The target is the bacterial serine/threonine-protein kinase HipA.

Target sequence: MRRCEVYLHGIRAGMLTEEDNGEYTFTYDSSYLEKEDYPSVSLTLPLREEPYRSTVLFPFFFNMLSEGENRKLQSQLLHIDAEDDFGILLATARYDTIGAVTIKPVLP

Starting nanobody, numbered sequentially along the chain: QWQLVESGGGLVQAGGSLRLSCTASGFTVSTYKMGWYRQTAGNEREWVALIKRGGSTYYADSVKGRFTISRDNAKNTVYLQMNSLKPEDTAVYYCTAAGQSRERGPIEYWGQGTPVTVSS

Structure prediction before any mutation:
Amino acid sequence: MRRCEVYLHGIRAGMLTEEDNGEYTFTYDSSYLEKEDYPSVSLTLPLREEPYRSTVLFPFFFNMLSEGENRKLQSQLLHIDAEDDFGILLATARYDTIGAVTIKPVLP
Amino acid sequence: QWQLVESGGGLVQAGGSLRLSCTASGFTVSTYKMGWYRQTAGNEREWVALIKRGGSTYYADSVKGRFTISRDNAKNTVYLQMNSLKPEDTAVYYCTAAGQSRERGPIEYWGQGTPVTVSS
């Protein structure tokens, strides 16, 4: 199991988890949901209390990843399998904000 | 069009072995993560095994050391070798394929299932 904290505009919005069975969950923090004017992380992940579940990395996070030659270069430089979507996300989305969303890996 | 067809299920004595096959048509098994789930009557589907695109394999604790997932790209087929079978392994076994790309978006396929019965 691998996990990360998800931040929107520097505020922790929730937790993203890859389970051992390859499934993903995304759960908003209760404290985040209590704020009246906080936005959702994505239009495809509207604010709600129940966890989101998917057999693949949620499209919003998947679309944050580099493609093609850039992904191959990242894979080589970081020593991460180019097919490891979540591993690449954890390694590249910490401080590289292509939008307002960043992530912080949760260590074991 | 795009299909997963399981085979190899049946009746087997406890302690015996079976090999399940899952043949894909319409897509290439090596481009997706492939897996096996199982379901008993009245229960939710339970994950059994996963093989990722790069070939790494993962197993539920209940089957570790007894079951082996493998992939034959030339036959476009994924296998589940089930050894040391127990009555609690009795279930309908489903093959799955999951993946995504920006062009196609999220994709998830399930076979129709193959029943396995392990008698005591």

All structures and binding outcomes here are computed predictions, and none has been measured in an experiment.

The first variant changes the binder's glycine 99 to aspartate, at a CDR3 position that only grazes target Val56. It is strongly disfavored by the calculation relative to the template, the best design so far, which here is the starting nanobody. No reliable binding mode emerges, perhaps because the loop needs glycine's flexibility or small size.

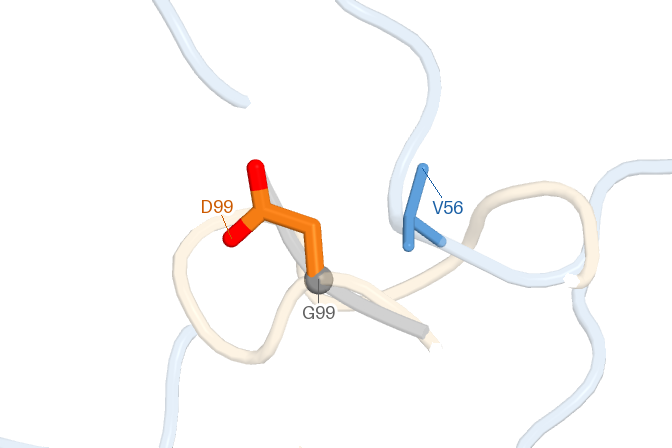
Glycine 99 to aspartate, overlaid on the template's pose near target Val56, with the old residue gray, the new one orange and the target blue. In every panel, a dashed line is a polar contact in that particular model; the discussion ignores those that don't recur across predictions.

Next door, alanine 98 to glycine removes a methyl group that brushes target Thr55 and Val56. The swap is predicted to be very damaging. The binder cannot be placed with confidence, possibly because a second glycine loosens CDR3.

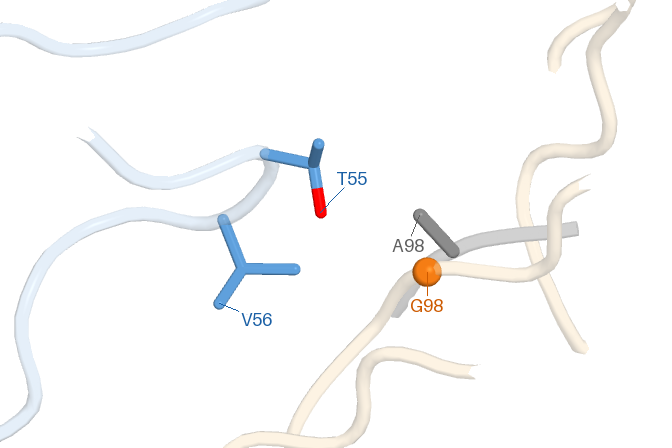
Alanine 98 to glycine, beside target Thr55 and Val56.

Arginine 102 to tyrosine replaces a CDR3 residue that rests against target Phe62, Asn63 and Glu67. The arginine also forms a salt bridge with Glu67 and hydrogen bonds to the Asn63 side chain and the backbone of Asn63 and Leu65. This variant underperforms in silico. Tyrosine lies against target Ser66 instead, and binder Pro106 loses contact with target Val56. A neutral ring probably cannot replace arginine's charge and multiple hydrogen-bond donors.

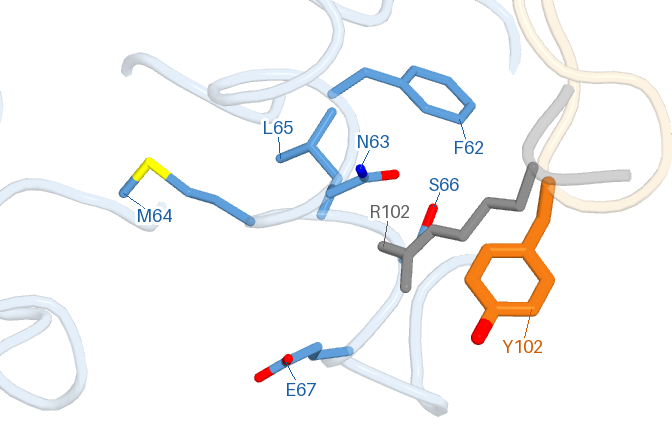
Arginine 102 to tyrosine, with target Phe62 through Glu67.

Arginine 102 to proline alters the same network, together with glycine 54 to glutamate in CDR2, where the glycine skims target Asp81 and Glu83. The pair is predicted to bind more weakly. Pro102 meets target Phe62 and Glu67 without the polar bonds, while Glu54 brings a negative charge close to target Asp81. Either could account for the loss.

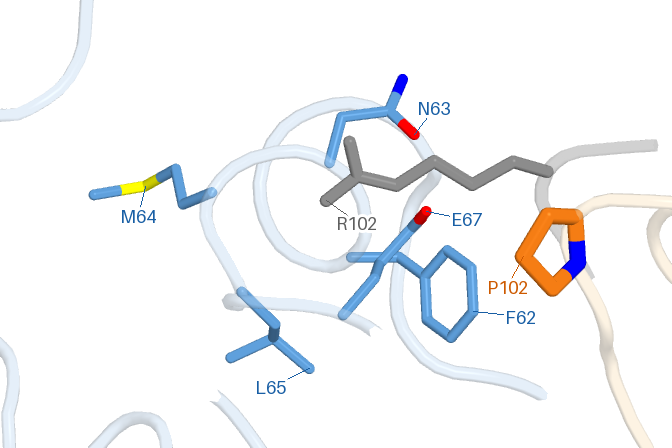
Arginine 102 to proline, near target Phe62, Asn63, Leu65 and Glu67.

In CDR2, leucine 50 to serine shortens a side chain that leans on target Asn21. The calculation disfavors it. Serine hardly reaches Asn21, suggesting that leucine's bulk is useful here.

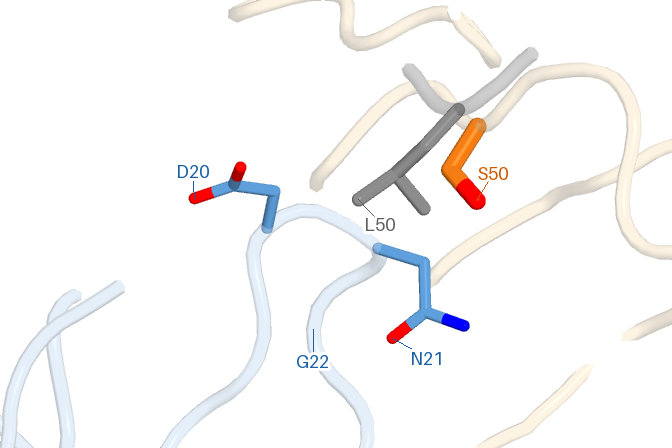
Leucine 50 to serine, with target Asp20, Asn21 and Gly22.

Another variant combines arginine 102 to methionine with glutamate 108 to asparagine. The arginine pairs with target Glu67, and the glutamate, also in CDR3, touches and hydrogen-bonds to target Thr55. Much weaker binding is predicted. The pose is too uncertain to read contacts from. Losing arginine's polar bonds is a plausible cause, but the two swaps cannot be separated.

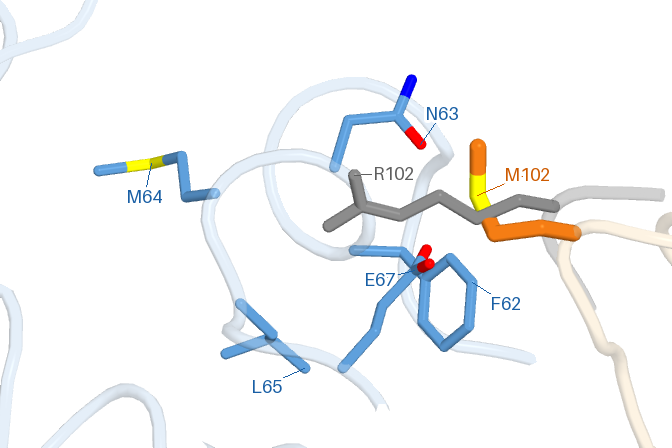
Arginine 102 to methionine, near target Phe62, Asn63, Leu65 and Glu67.

Glycine 99 to arginine and arginine 102 to tyrosine together change the light contact with target Val56 and the network around target Glu67. The variant underperforms badly in silico and has no dependable pose. Since Tyr102 alone costs less, the added harm probably comes from Arg99, again suggesting little tolerance for a side chain there.

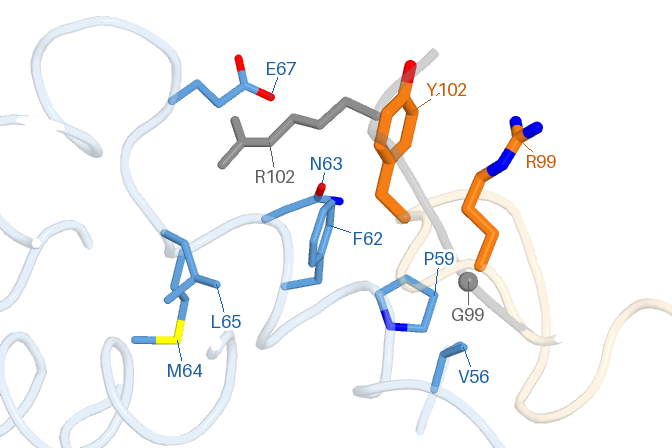
Glycine 99 to arginine and arginine 102 to tyrosine, overlaid on the template's pose near target Val56, Phe62, Asn63 and Glu67.

Glycine 54 to asparagine, near target Asp81 and Glu83, comes with glutamine 100 to arginine. Gln100 in CDR3 sits against target Val56 and Phe62 and hydrogen-bonds to the Leu57 backbone. The calculation strongly disfavors the combination and leaves its placement unclear. A charge may suit this hydrophobic patch poorly, although Asn54 could also contribute.

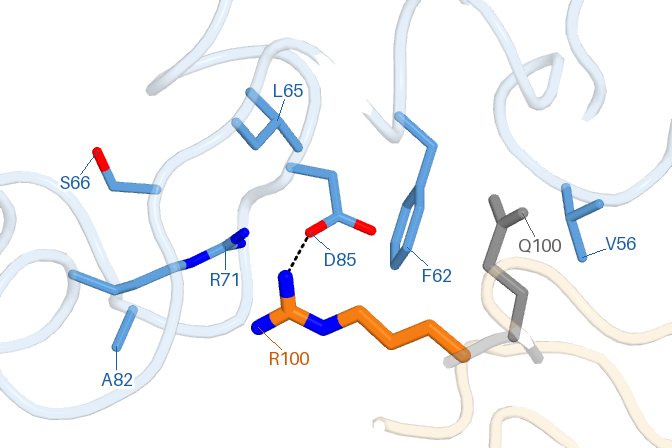
Glutamine 100 to arginine, with target residues including Val56, Phe62 and Leu65.

Leucine 50 to histidine and glutamine 100 to tryptophan put rings where the template contacts target Asn21 and the Val56 and Phe62 patch, respectively. Together they are predicted to be highly damaging. No trustworthy complex results. Either ring might crowd its site, but there are no contacts to confirm this.

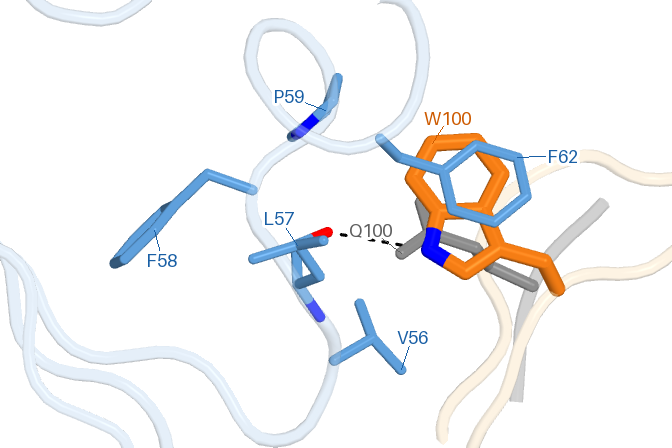
Glutamine 100 to tryptophan, with target Val56 through Pro59 and Phe62.

Leucine 50 to asparagine places a polar side chain of similar size at the contact with target Asn21. Binding is predicted to weaken. Asn50 gains a hydrogen bond to the Asn21 backbone but gives up the packing. As with serine, leucine's nonpolar surface appears to be worth more.

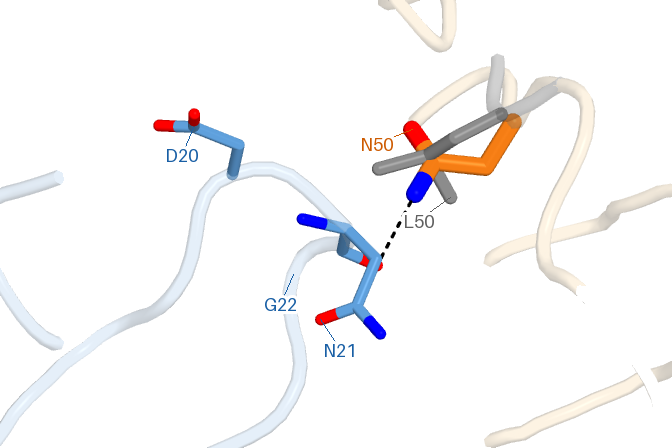
Leucine 50 to asparagine, with target Asp20, Asn21 and Gly22.

Glycine 54 to serine and alanine 98 to proline change two glancing contacts, the first with target Asp81 and Glu83 and the second with target Thr55 and Val56. In silico, this variant greatly underperforms the template, and its position on the target is unresolved. Proline may distort the base of CDR3, though its effect is not isolated from that of Ser54.

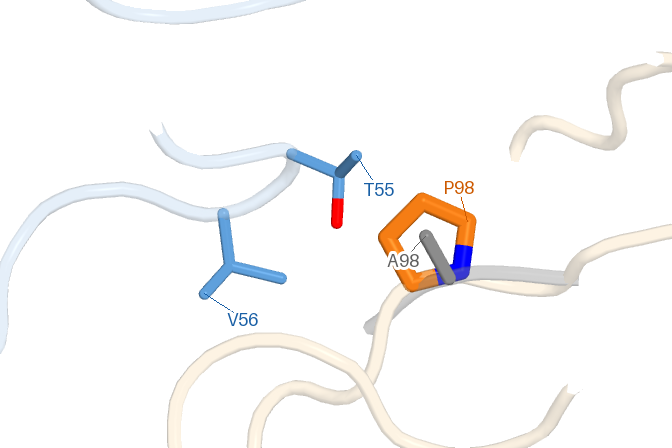
Alanine 98 to proline, beside target Thr55 and Val56.

Alanine 98 to phenylalanine enlarges the side chain that just reaches target Thr55 and Val56. It is favored by the calculation and becomes the template. The ring settles against Thr55, while binder Glu108 loses its own packing there. Phenylalanine likely fills space that alanine leaves open.

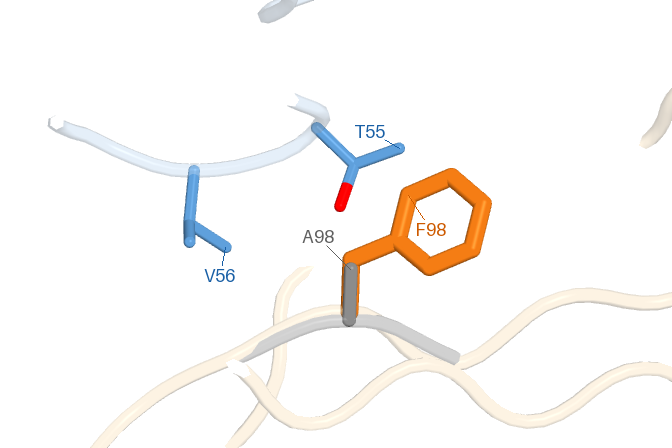
Alanine 98 to phenylalanine, beside target Thr55 and Val56.

On the new template, phenylalanine 98 to serine takes that ring away from target Thr55. The variant is predicted to bind far more weakly. Serine hydrogen-bonds to Thr55, but binder Trp47 loses contact with target Asp20, and binder Lys52 loses a salt bridge to target Glu18. As at position 50, a hydrogen bond seems a poor substitute for nonpolar packing.

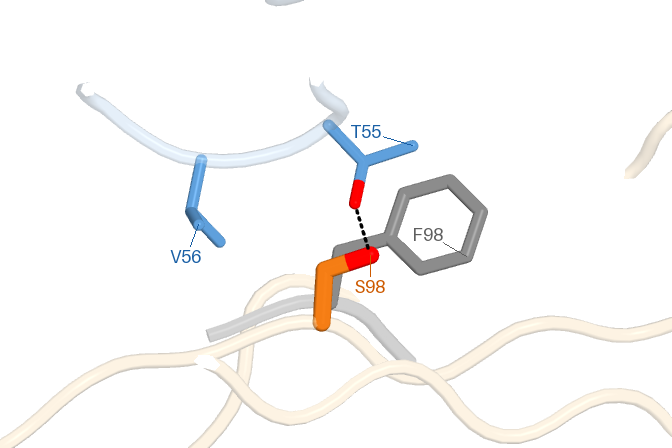
Phenylalanine 98 to serine, beside target Thr55 and Val56.

Phenylalanine 98 to alanine is paired with glutamine 100 to tyrosine, changing the residues that face target Thr55 and target Val56, Leu57 and Phe62. The pair is predicted to be tolerated, with about no net change, so the template keeps Phe98 and Gln100. Tyr100 lies against Val56, Leu57 and Phe62 and retains the Leu57 backbone hydrogen bond. Ala98 makes only faint contact, and binder Glu108 returns to Thr55. Binder Arg102 loses its backbone bonds to target Asn63 and Leu65 and its packing against Glu67. Because Ala98 alone would restore the less favored starting design, Tyr100 appears to make up the difference.

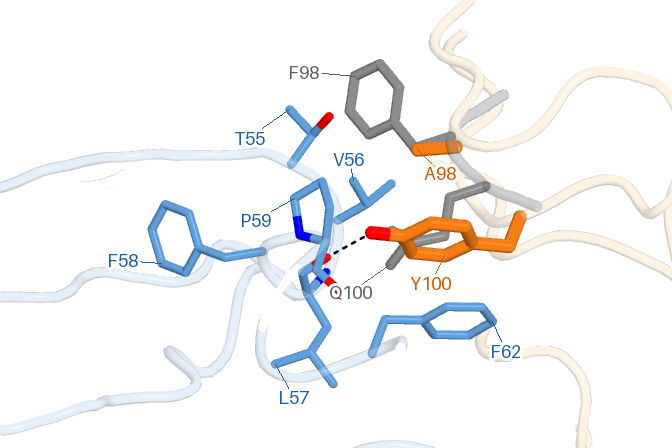
Phenylalanine 98 to alanine and glutamine 100 to tyrosine, with target Thr55 through Pro59 and Phe62.

In CDR1, lysine 33 to valine replaces a residue that hydrogen-bonds to the backbone of target Gly22 and Thr55. The swap is heavily disfavored by the calculation, which finds no convincing pose. Valine has neither lysine's reach nor its amine, so it probably cannot link these two target loops.

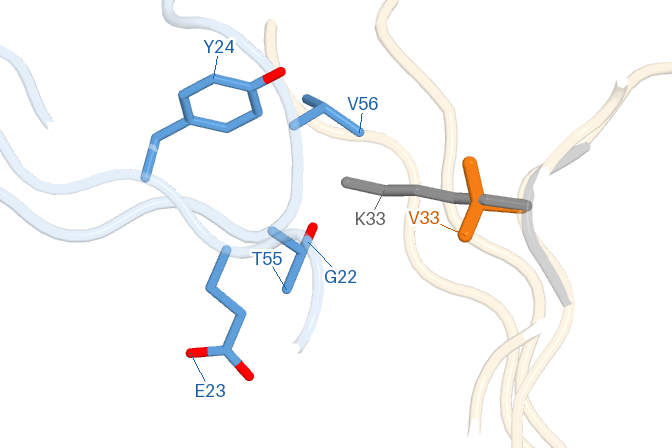
Lysine 33 to valine, overlaid on the template's pose near target Gly22, Tyr24 and Thr55.

Arginine 53 to tyrosine is combined with glutamate 108 to histidine. Arg53 in CDR2 rests on target Glu83, and Glu108 only skims target Thr55 in this template. The variant is predicted to be advantageous, and both swaps are kept. Tyr53 spans target Glu83 and Asp84, and His108 sits against Thr55. Binder Lys33 loses its bond to the Thr55 backbone but gains a salt bridge to target Glu18, a hydrogen bond to Tyr24 and contact with Gly22. Binder Arg102 loses its bond to the backbone of target Asn63. Broader packing and the Lys33 rearrangement may explain the gain, but neither swap can be credited alone.

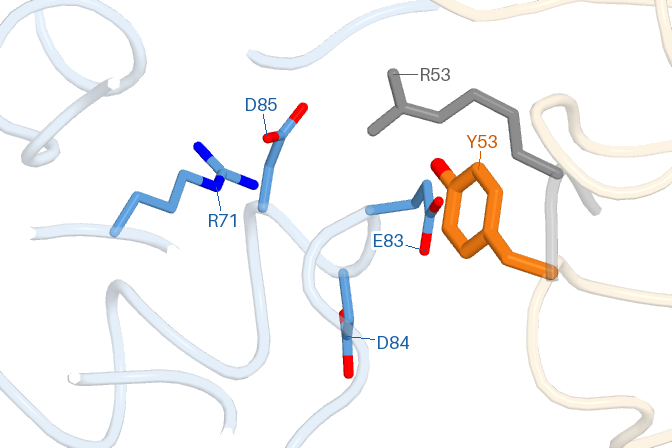
Arginine 53 to tyrosine, with target Arg71, Glu83, Asp84 and Asp85.

This variant, carrying Tyr53, Phe98 and His108, is the best overall. It is predicted to bind much more tightly than the starting nanobody, with moderate confidence in the modelled interface.

Final sequence: QWQLVESGGGLVQAGGSLRLSCTASGFTVSTYKMGWYRQTAGNEREWVALIKYGGSTYYADSVKGRFTISRDNAKNTVYLQMNSLKPEDTAVYYCTAFGQSRERGPIHYWGQGTPVTVSS

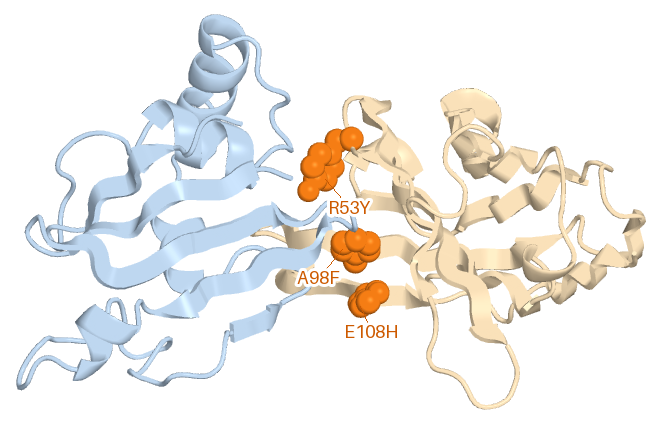
The final complex, with the target pale blue, the binder pale orange and the side chains that differ from the start as orange spheres.

Against this target, the predictions favor long, positively charged side chains at two binder positions: Lys33 toward target Glu18, Gly22 and Tyr24, and Arg102 toward target Phe62, Asn63, Leu65 and Glu67. They also favor nonpolar bulk, with Leu50 against target Asn21 and Phe98 against target Thr55. Position 100 accepts glutamine or, alongside Ala98, tyrosine, both of which cover target Val56 and Phe62 while bonding to the Leu57 backbone. Tyr53 against target Glu83 and Asp84 and His108 against target Thr55 are favored as a pair.

The predictions argue against replacing Lys33 or Arg102, trading packing for a small polar group at 50 or 98, placing glycine at 98, or putting a charged side chain in place of Gly99. Proline at 98, arginine or tryptophan at 100, histidine at 50, asparagine at 108 and replacements for Gly54 appear only in disfavored pairs, so the case against each is less certain.